The target is a sigma factor-like helix-turn-helix DNA-binding protein from Micromonospora violae, possibly just one domain of it. The site spans several helices, a loop and the end of the chain. The binder is a nanobody, and both chains are numbered sequentially, not by an antibody scheme.

Target: MDQNLRVLRPDDTTELHVALLQALATLPVRDQAIVVLRHWEDQSVEAVASTLDISVSVVKMQNARALTKLRTLLGQDFVRI

Starting nanobody: QVQLVETGGGLVQAGGSLRLSCATSGFTIDYYILGWYRQAPGKERELVASISPGGSTKYADSVKGRFTISRDNAKNTISLEMNSLKPDDTAVYYCNIRNPFDPDITNWGQGTQVTVSS

At the start, the nanobody's CDR1 loop reaches the target's Thr13, His17 and Trp40, and CDR2 lies along Trp40, Glu41 and Asp42. CDR3 meets His39, Asp42 and a nonpolar patch of Leu20, Leu67, Phe78 and Ile81. Nothing here is measured in a lab: the structures are predicted, and each effect is a model's judgment of the interface. Every trial changes the template, meaning the best design so far, and is compared with it.

What does G54L do in CDR2? Predicted binding is essentially unchanged, and the starting design remains the template. The binder's Gly54 makes a backbone-to-backbone hydrogen bond with the target's Trp40. Leucine keeps it and packs against Trp40 and Glu41 in a shifted pose, but the extra contact brings no evident benefit.

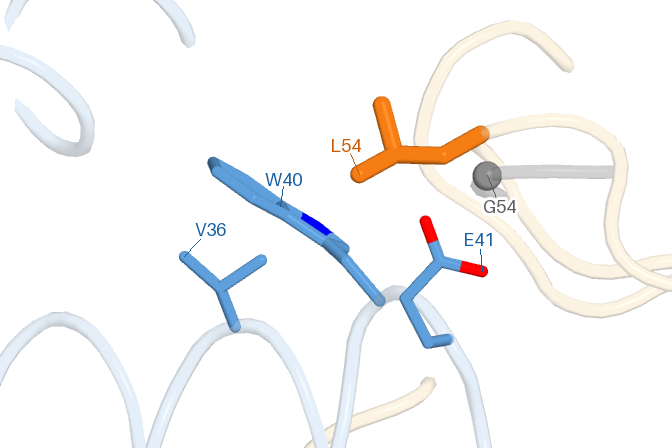
G54L beside the target's Val36, Trp40 and Glu41, with the old side chain gray, the new one orange and target residues blue. The close-ups each come from a single predicted structure, whose polar contacts are dashed; a bond that most other predictions lack is treated as absent in the text.

How does Y32N/K58R fare, in CDR1 and CDR2? The pair is predicted to strengthen binding and becomes the template. The binder's Tyr32 packed on the target's Ile81 and hydrogen-bonded to the Arg80 backbone; the smaller asparagine bonds to the Ile81 backbone instead. Arginine at 58 preserves lysine's salt bridge and backbone hydrogen bond to the target's Asp42. As the pose shifts, the binder's Tyr31 reaches Leu20 and its Asn99 bonds to the Phe78 backbone, while contacts with Glu41 are lost. Neither change can be credited alone.

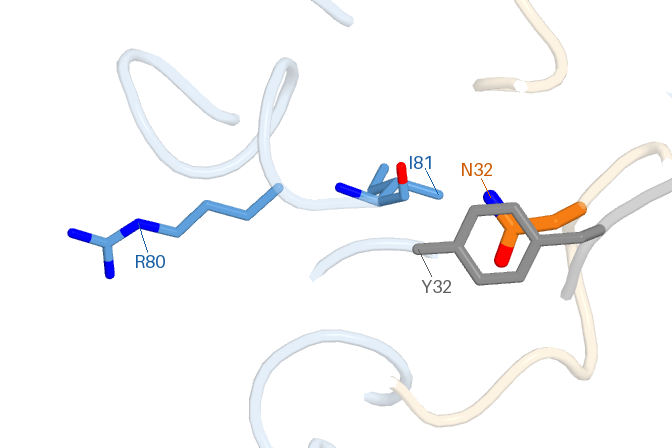
Y32N with the target's Arg80 and Ile81.

What follows from Y31W in CDR1? The design ranks about level with the template, which stays. The binder's Tyr31 rests against the target's His17, Leu20 and Trp40. Tryptophan holds these contacts and extends to Leu21, so this surface seems to accept either aromatic ring.

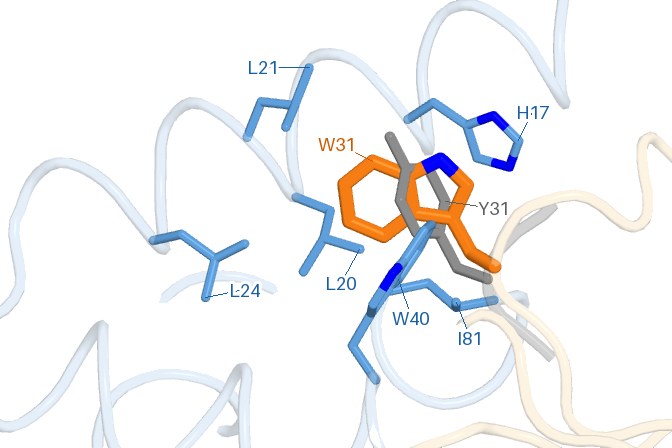
Y31W among the target's His17, Leu20, Leu21 and Trp40.

And Y31G/I105N, in CDR1 and CDR3? This design is less likely to bind, by the model, and is set aside. Glycine removes the ring that covered the target's His17, Leu20 and Trp40, while polar asparagine replaces an isoleucine that packed on Val79. Either loss of nonpolar surface could matter, and no reliable pose emerges to tell them apart.

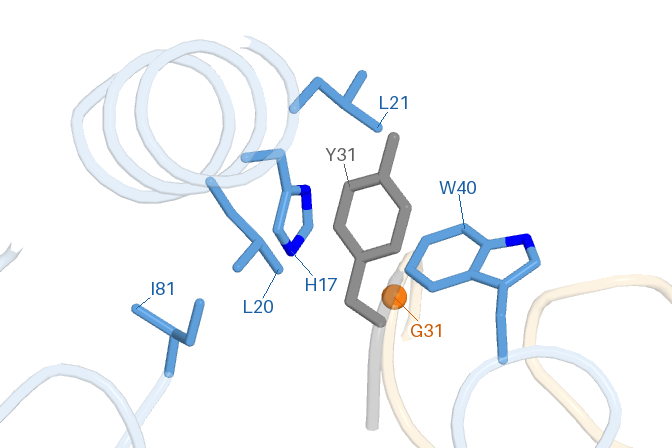
Y31G with the target's His17, Leu20 and Trp40.

What happens with P100I in CDR3? Predicted binding is improved, and the change joins the template. The binder's Pro100 touched the target's Ile81 and hydrogen-bonded through its backbone to His39. Isoleucine retains both, adds packing on His39 and Trp40, and forms a backbone-to-backbone bond with Ile81 as the pose adjusts. Unlike proline, it has a backbone NH to donate, which may help alongside its branched, nonpolar side chain.

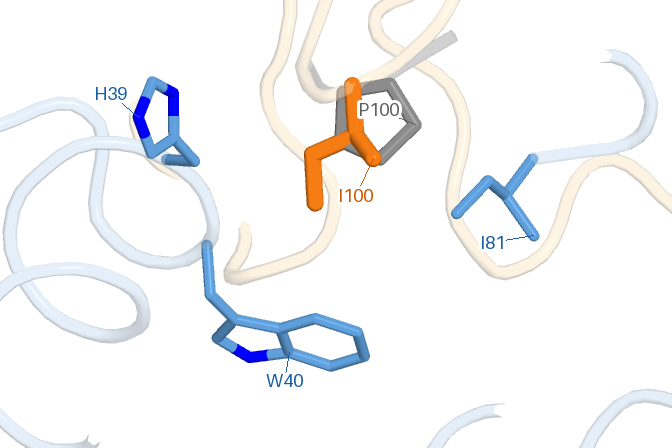
P100I with the target's His39, Trp40 and Ile81.

Where does N99S/D102M in CDR3 lead? It ranks far lower and is dropped. The binder's Asn99 hydrogen-bonded to the backbone of the target's Phe78 and Ile81, and its Asp102 formed a salt bridge with Arg71. Serine has a shorter reach and methionine has no charge, so both interactions are at risk. The model cannot place this variant with confidence, and the blame cannot be divided.

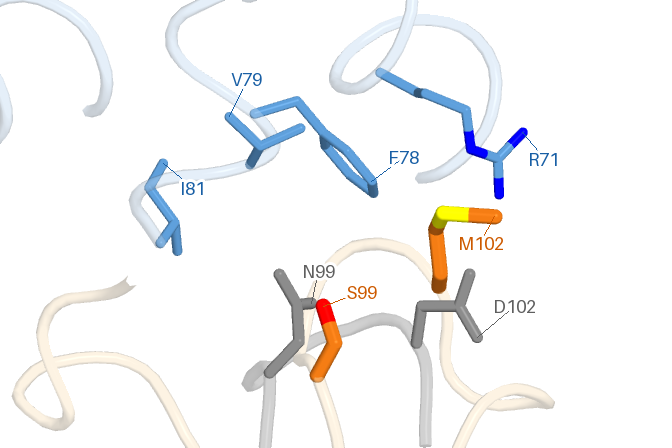
N99S/D102M near the target's Arg71, Phe78, Val79 and Ile81.

What is the effect of F101L in CDR3? The design is predicted to bind much more weakly, so phenylalanine stays. Its ring sat among the target's Val35, His39, Leu67, Leu70, Phe78 and Ile81. Leucine keeps only the packing on Leu70 and Phe78, with a new backbone bond to Arg71, and the binder's Asn99 and Ile100 lose hydrogen bonds to Ile81. Being nonpolar is apparently not enough for this pocket; size and shape count too.

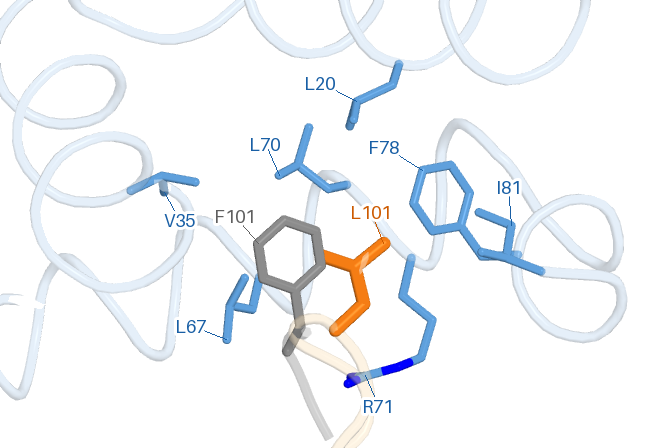
F101L among the target's Val35, Leu67, Leu70, Arg71 and Phe78.

How does F27G in CDR1 compare? It is more likely to bind, by the model, and is carried forward. The binder's Phe27 leaned on the target's Arg80, whereas glycine makes no lasting contact. The contacts do not explain the gain, though losing the ring might let the loop settle more easily.

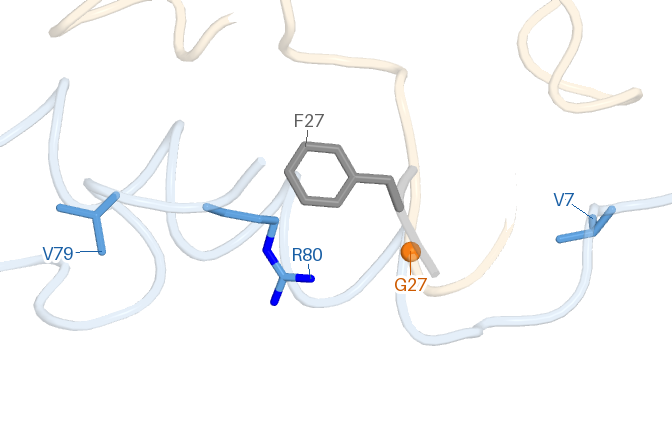
F27G near the target's Val79 and Arg80.

What comes of N99D in CDR3? Predicted binding is sharply reduced, and the template stands. Aspartate still touches the target's Ile81 but loses asparagine's hydrogen bond to the Phe78 backbone. The two side chains are close in size, yet only asparagine can donate a hydrogen bond to a backbone carbonyl, a likely reason for the fall. Despite new contacts elsewhere, the binder's Phe101 also slips away from the target's His39 and Leu67.

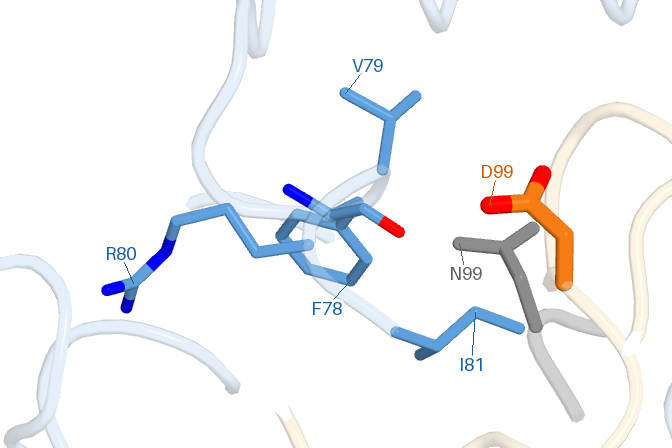
N99D beside the target's Phe78, Val79, Arg80 and Ile81.

What about Y31G/T106S, in CDR1 and CDR3? The pair ranks far lower, gives no dependable pose and is not kept. The binder's Tyr31 packed on the target's Leu16, His17, Leu20 and Trp40 and hydrogen-bonded to His17, whereas Thr106 had no stable contact. Both designs containing Y31G fall, which points toward the missing ring, although neither isolates it.

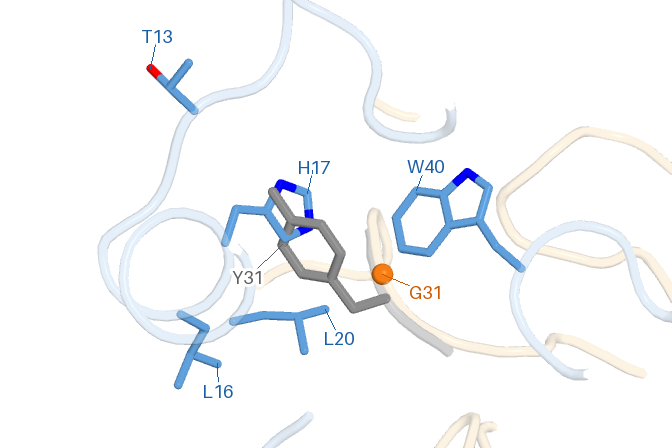
Y31G with the target's Leu16, His17, Leu20 and Trp40.

What does F101G do in CDR3? It is predicted to weaken binding greatly and is rejected. The binder's phenylalanine filled the space among the target's Leu20, Val35, His39, Leu67, Leu70 and Phe78, and glycine holds on to none of them. The pose moves, costing the hydrogen bonds from the binder's Tyr31 to His17 and from its Asn99 to Phe78. Together with F101L, this suggests that the ring anchors the wider interface.

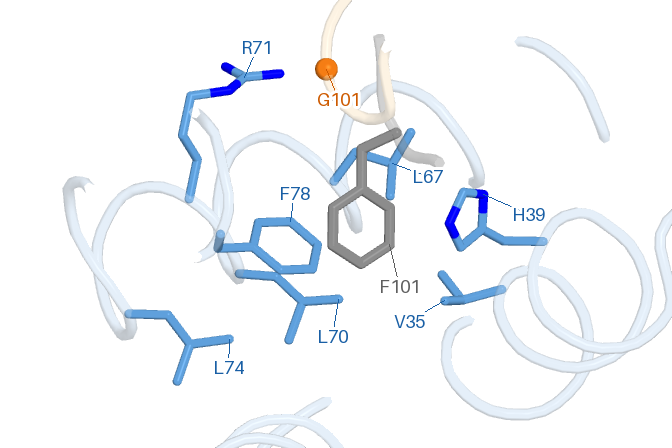
F101G among the target's Val35, His39, Leu67, Leu70 and Phe78.

How does I33H in CDR1 turn out? The design is predicted to bind more tightly and becomes the template. The binder's Ile33 had no persistent contact, while histidine hydrogen-bonds to the backbone of the target's His39 and packs on Asp42. A polar ring seems better suited to this polar edge of the site, even though the binder's Ile100 gives up its contact with Trp40.

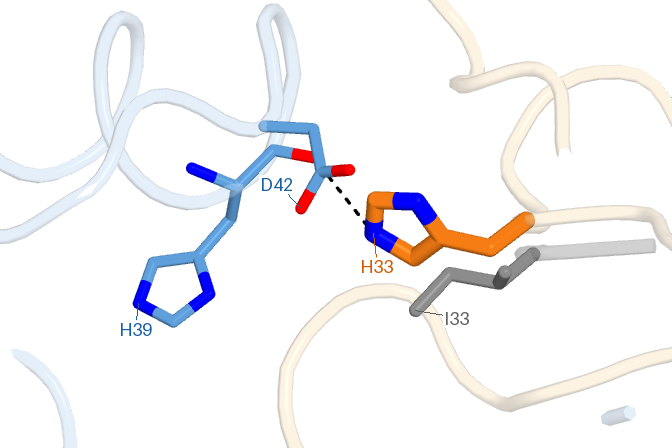
I33H with the target's His39 and Asp42.

What follows from I100E in CDR3? By the model it is far less likely to bind, so isoleucine stays. That residue packed on the target's His39 and hydrogen-bonded to it through the backbone. With glutamate, the model finds no convincing placement. One plausible reason is the cost of burying a charge where nonpolar proline and isoleucine both fit.

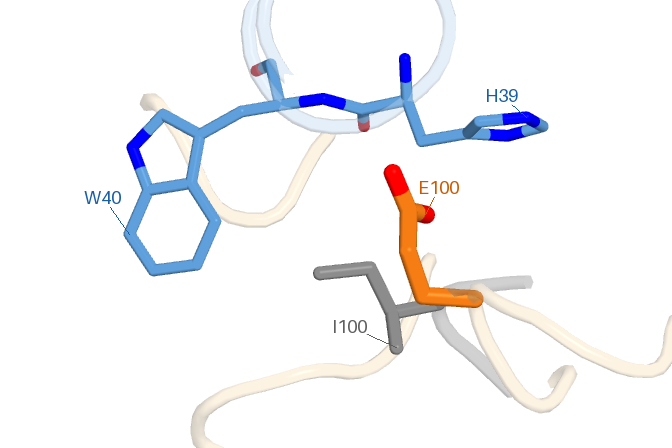
I100E near the target's His39 and Trp40.

And S56G/N99S, in CDR2 and CDR3? Predicted binding is greatly reduced, and neither change is kept. Glycine loses the bond that the binder's Ser56 made to the target's Glu41 backbone. Serine at 99 only grazes Val79 and Ile81, without asparagine's bonds to the Phe78 and Arg80 backbone, and the binder's Ile100 and Phe101 loosen their hold on His39. The result agrees with a need for asparagine at 99, but the change at 56 may contribute.

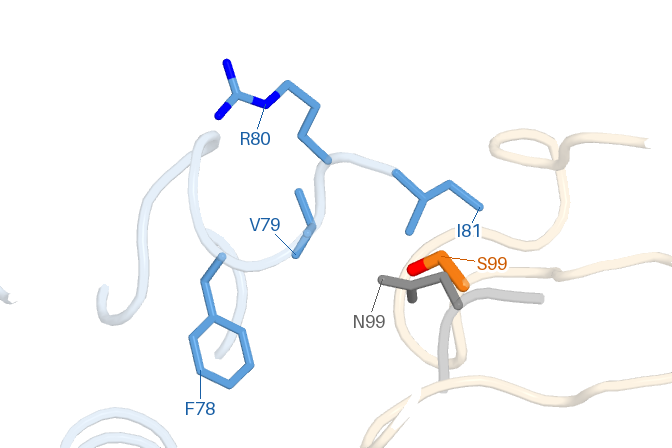
N99S beside the target's Phe78, Val79, Arg80 and Ile81.

What does G54L do on the present template? It ranks far lower and is discarded. Leucine again packs on the target's Trp40 and Glu41, but this time the backbone bond to Trp40 disappears, as does the bond from the binder's Ser56 to Glu41. The same change was neutral on the starting design, where the Trp40 bond survived. Bulk here seems tolerable only while the backbones can still pair.

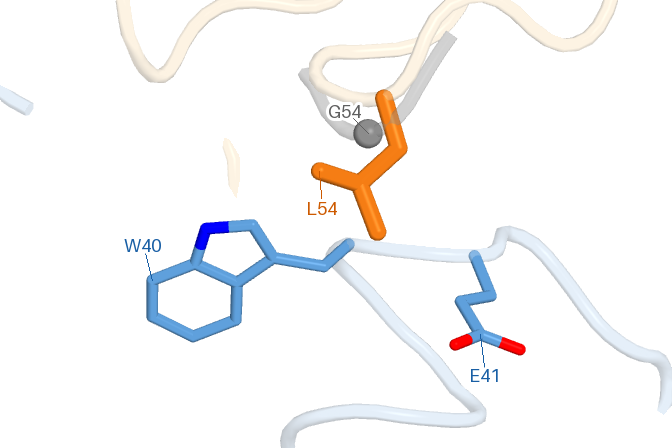
G54L with the target's Trp40 and Glu41.

How does D102L in CDR3 fare? The design is predicted to bind far more weakly, so aspartate remains. The binder's Asp102 only brushes the target's Arg71 in this template, whereas leucine packs against it, and the bond from the binder's Asn99 to the Arg80 backbone is lost. These contacts hardly account for so large a drop. Aspartate may matter through its attraction to arginine or by shaping the loop.

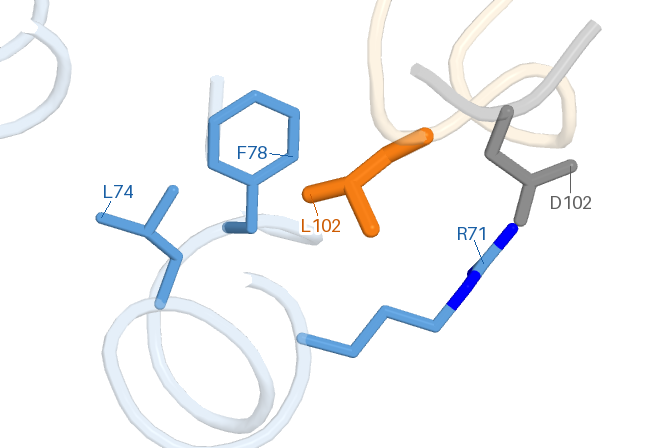
D102L near the target's Arg71, Leu74 and Phe78, with the old binder laid onto the new pose.

What happens with G54A in CDR2? Predicted binding is about unchanged, and the template keeps glycine. Alanine preserves the backbone bond to the target's Trp40 while touching Trp40 and Glu41, and contacts around Arg80 and Ile81 rearrange. Across the trials at this position, the outcome appears to follow the backbone bond rather than the added packing.

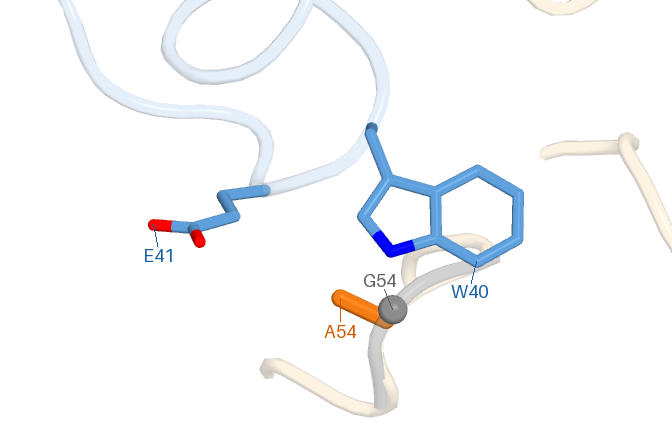
G54A with the target's Trp40 and Glu41.

What is the effect of T106K in CDR3? It ranks lower and is left out. Threonine and lysine alike make only glancing contact with the target's Ile81, so the contacts offer no explanation for the decline.

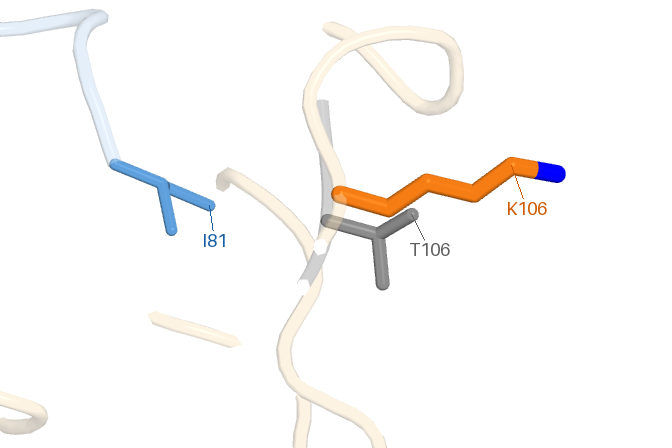
T106K near the target's Ile81.

Where does S56V in CDR2 lead? It is predicted to weaken binding, and serine stays. The binder's Ser56 hydrogen-bonds to the backbone of the target's Glu41, while valine, having no hydroxyl, merely packs against that residue. Nonpolar contact seems a poor exchange for the bond.

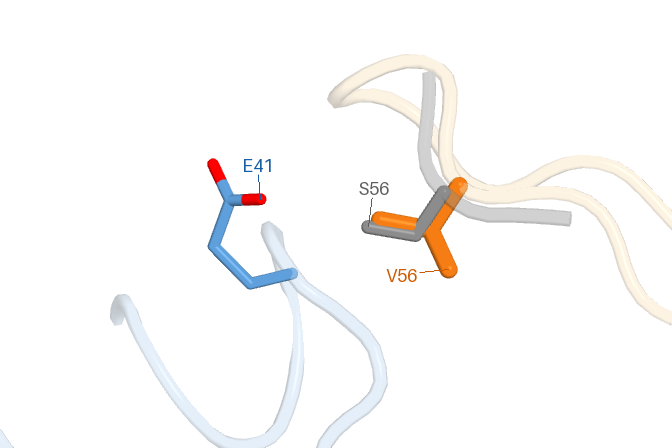
S56V with the target's Glu41.

The best design overall carries F27G/Y32N/I33H/K58R/P100I. It ranks far higher than the starting nanobody, and its predicted interface is confident.

Final nanobody: QVQLVETGGGLVQAGGSLRLSCATSGGTIDYNHLGWYRQAPGKERELVASISPGGSTRYADSVKGRFTISRDNAKNTISLEMNSLKPDDTAVYYCNIRNIFDPDITNWGQGTQVTVSS

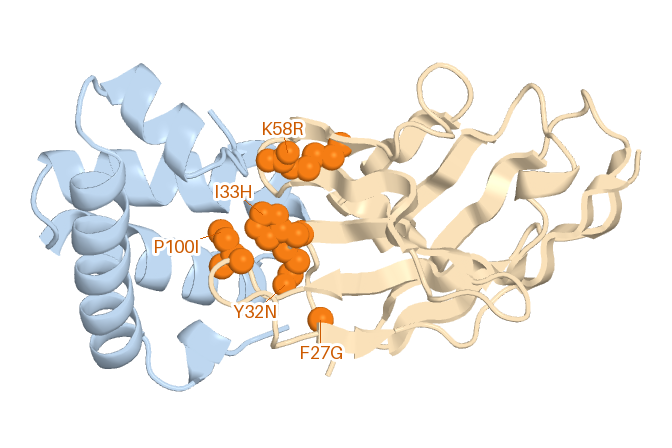
The whole final complex, with the target pale blue, the binder pale orange and the side chains that differ from the start as orange spheres.

For this target, the predictions favor nonpolar anchors flanked by hydrogen bonds to its backbone. On the binder, they favor phenylalanine at 101 for the pocket formed by the target's Leu20, His39, Leu67, Leu70 and Phe78, and isoleucine at 100 against His39. Position 31 appears to need an aromatic ring over His17, Leu20 and Trp40.

Around these anchors, the model prefers asparagine at binder position 99 for the backbone of the target's Phe78 and Arg80, histidine at 33 for that of His39, glycine or alanine at 54 for Trp40, and serine at 56 for Glu41. Arginine at 58 pairs with the target's Asp42, though its benefit is seen only together with asparagine at 32. Glycine at 27, aspartate at 102 and threonine at 106 are also favored, for less clear reasons. The predictions argue against shrinking the aromatic anchors, placing a negative charge at 99 or 100, and trading a hydrogen bond to the target's backbone for extra nonpolar bulk.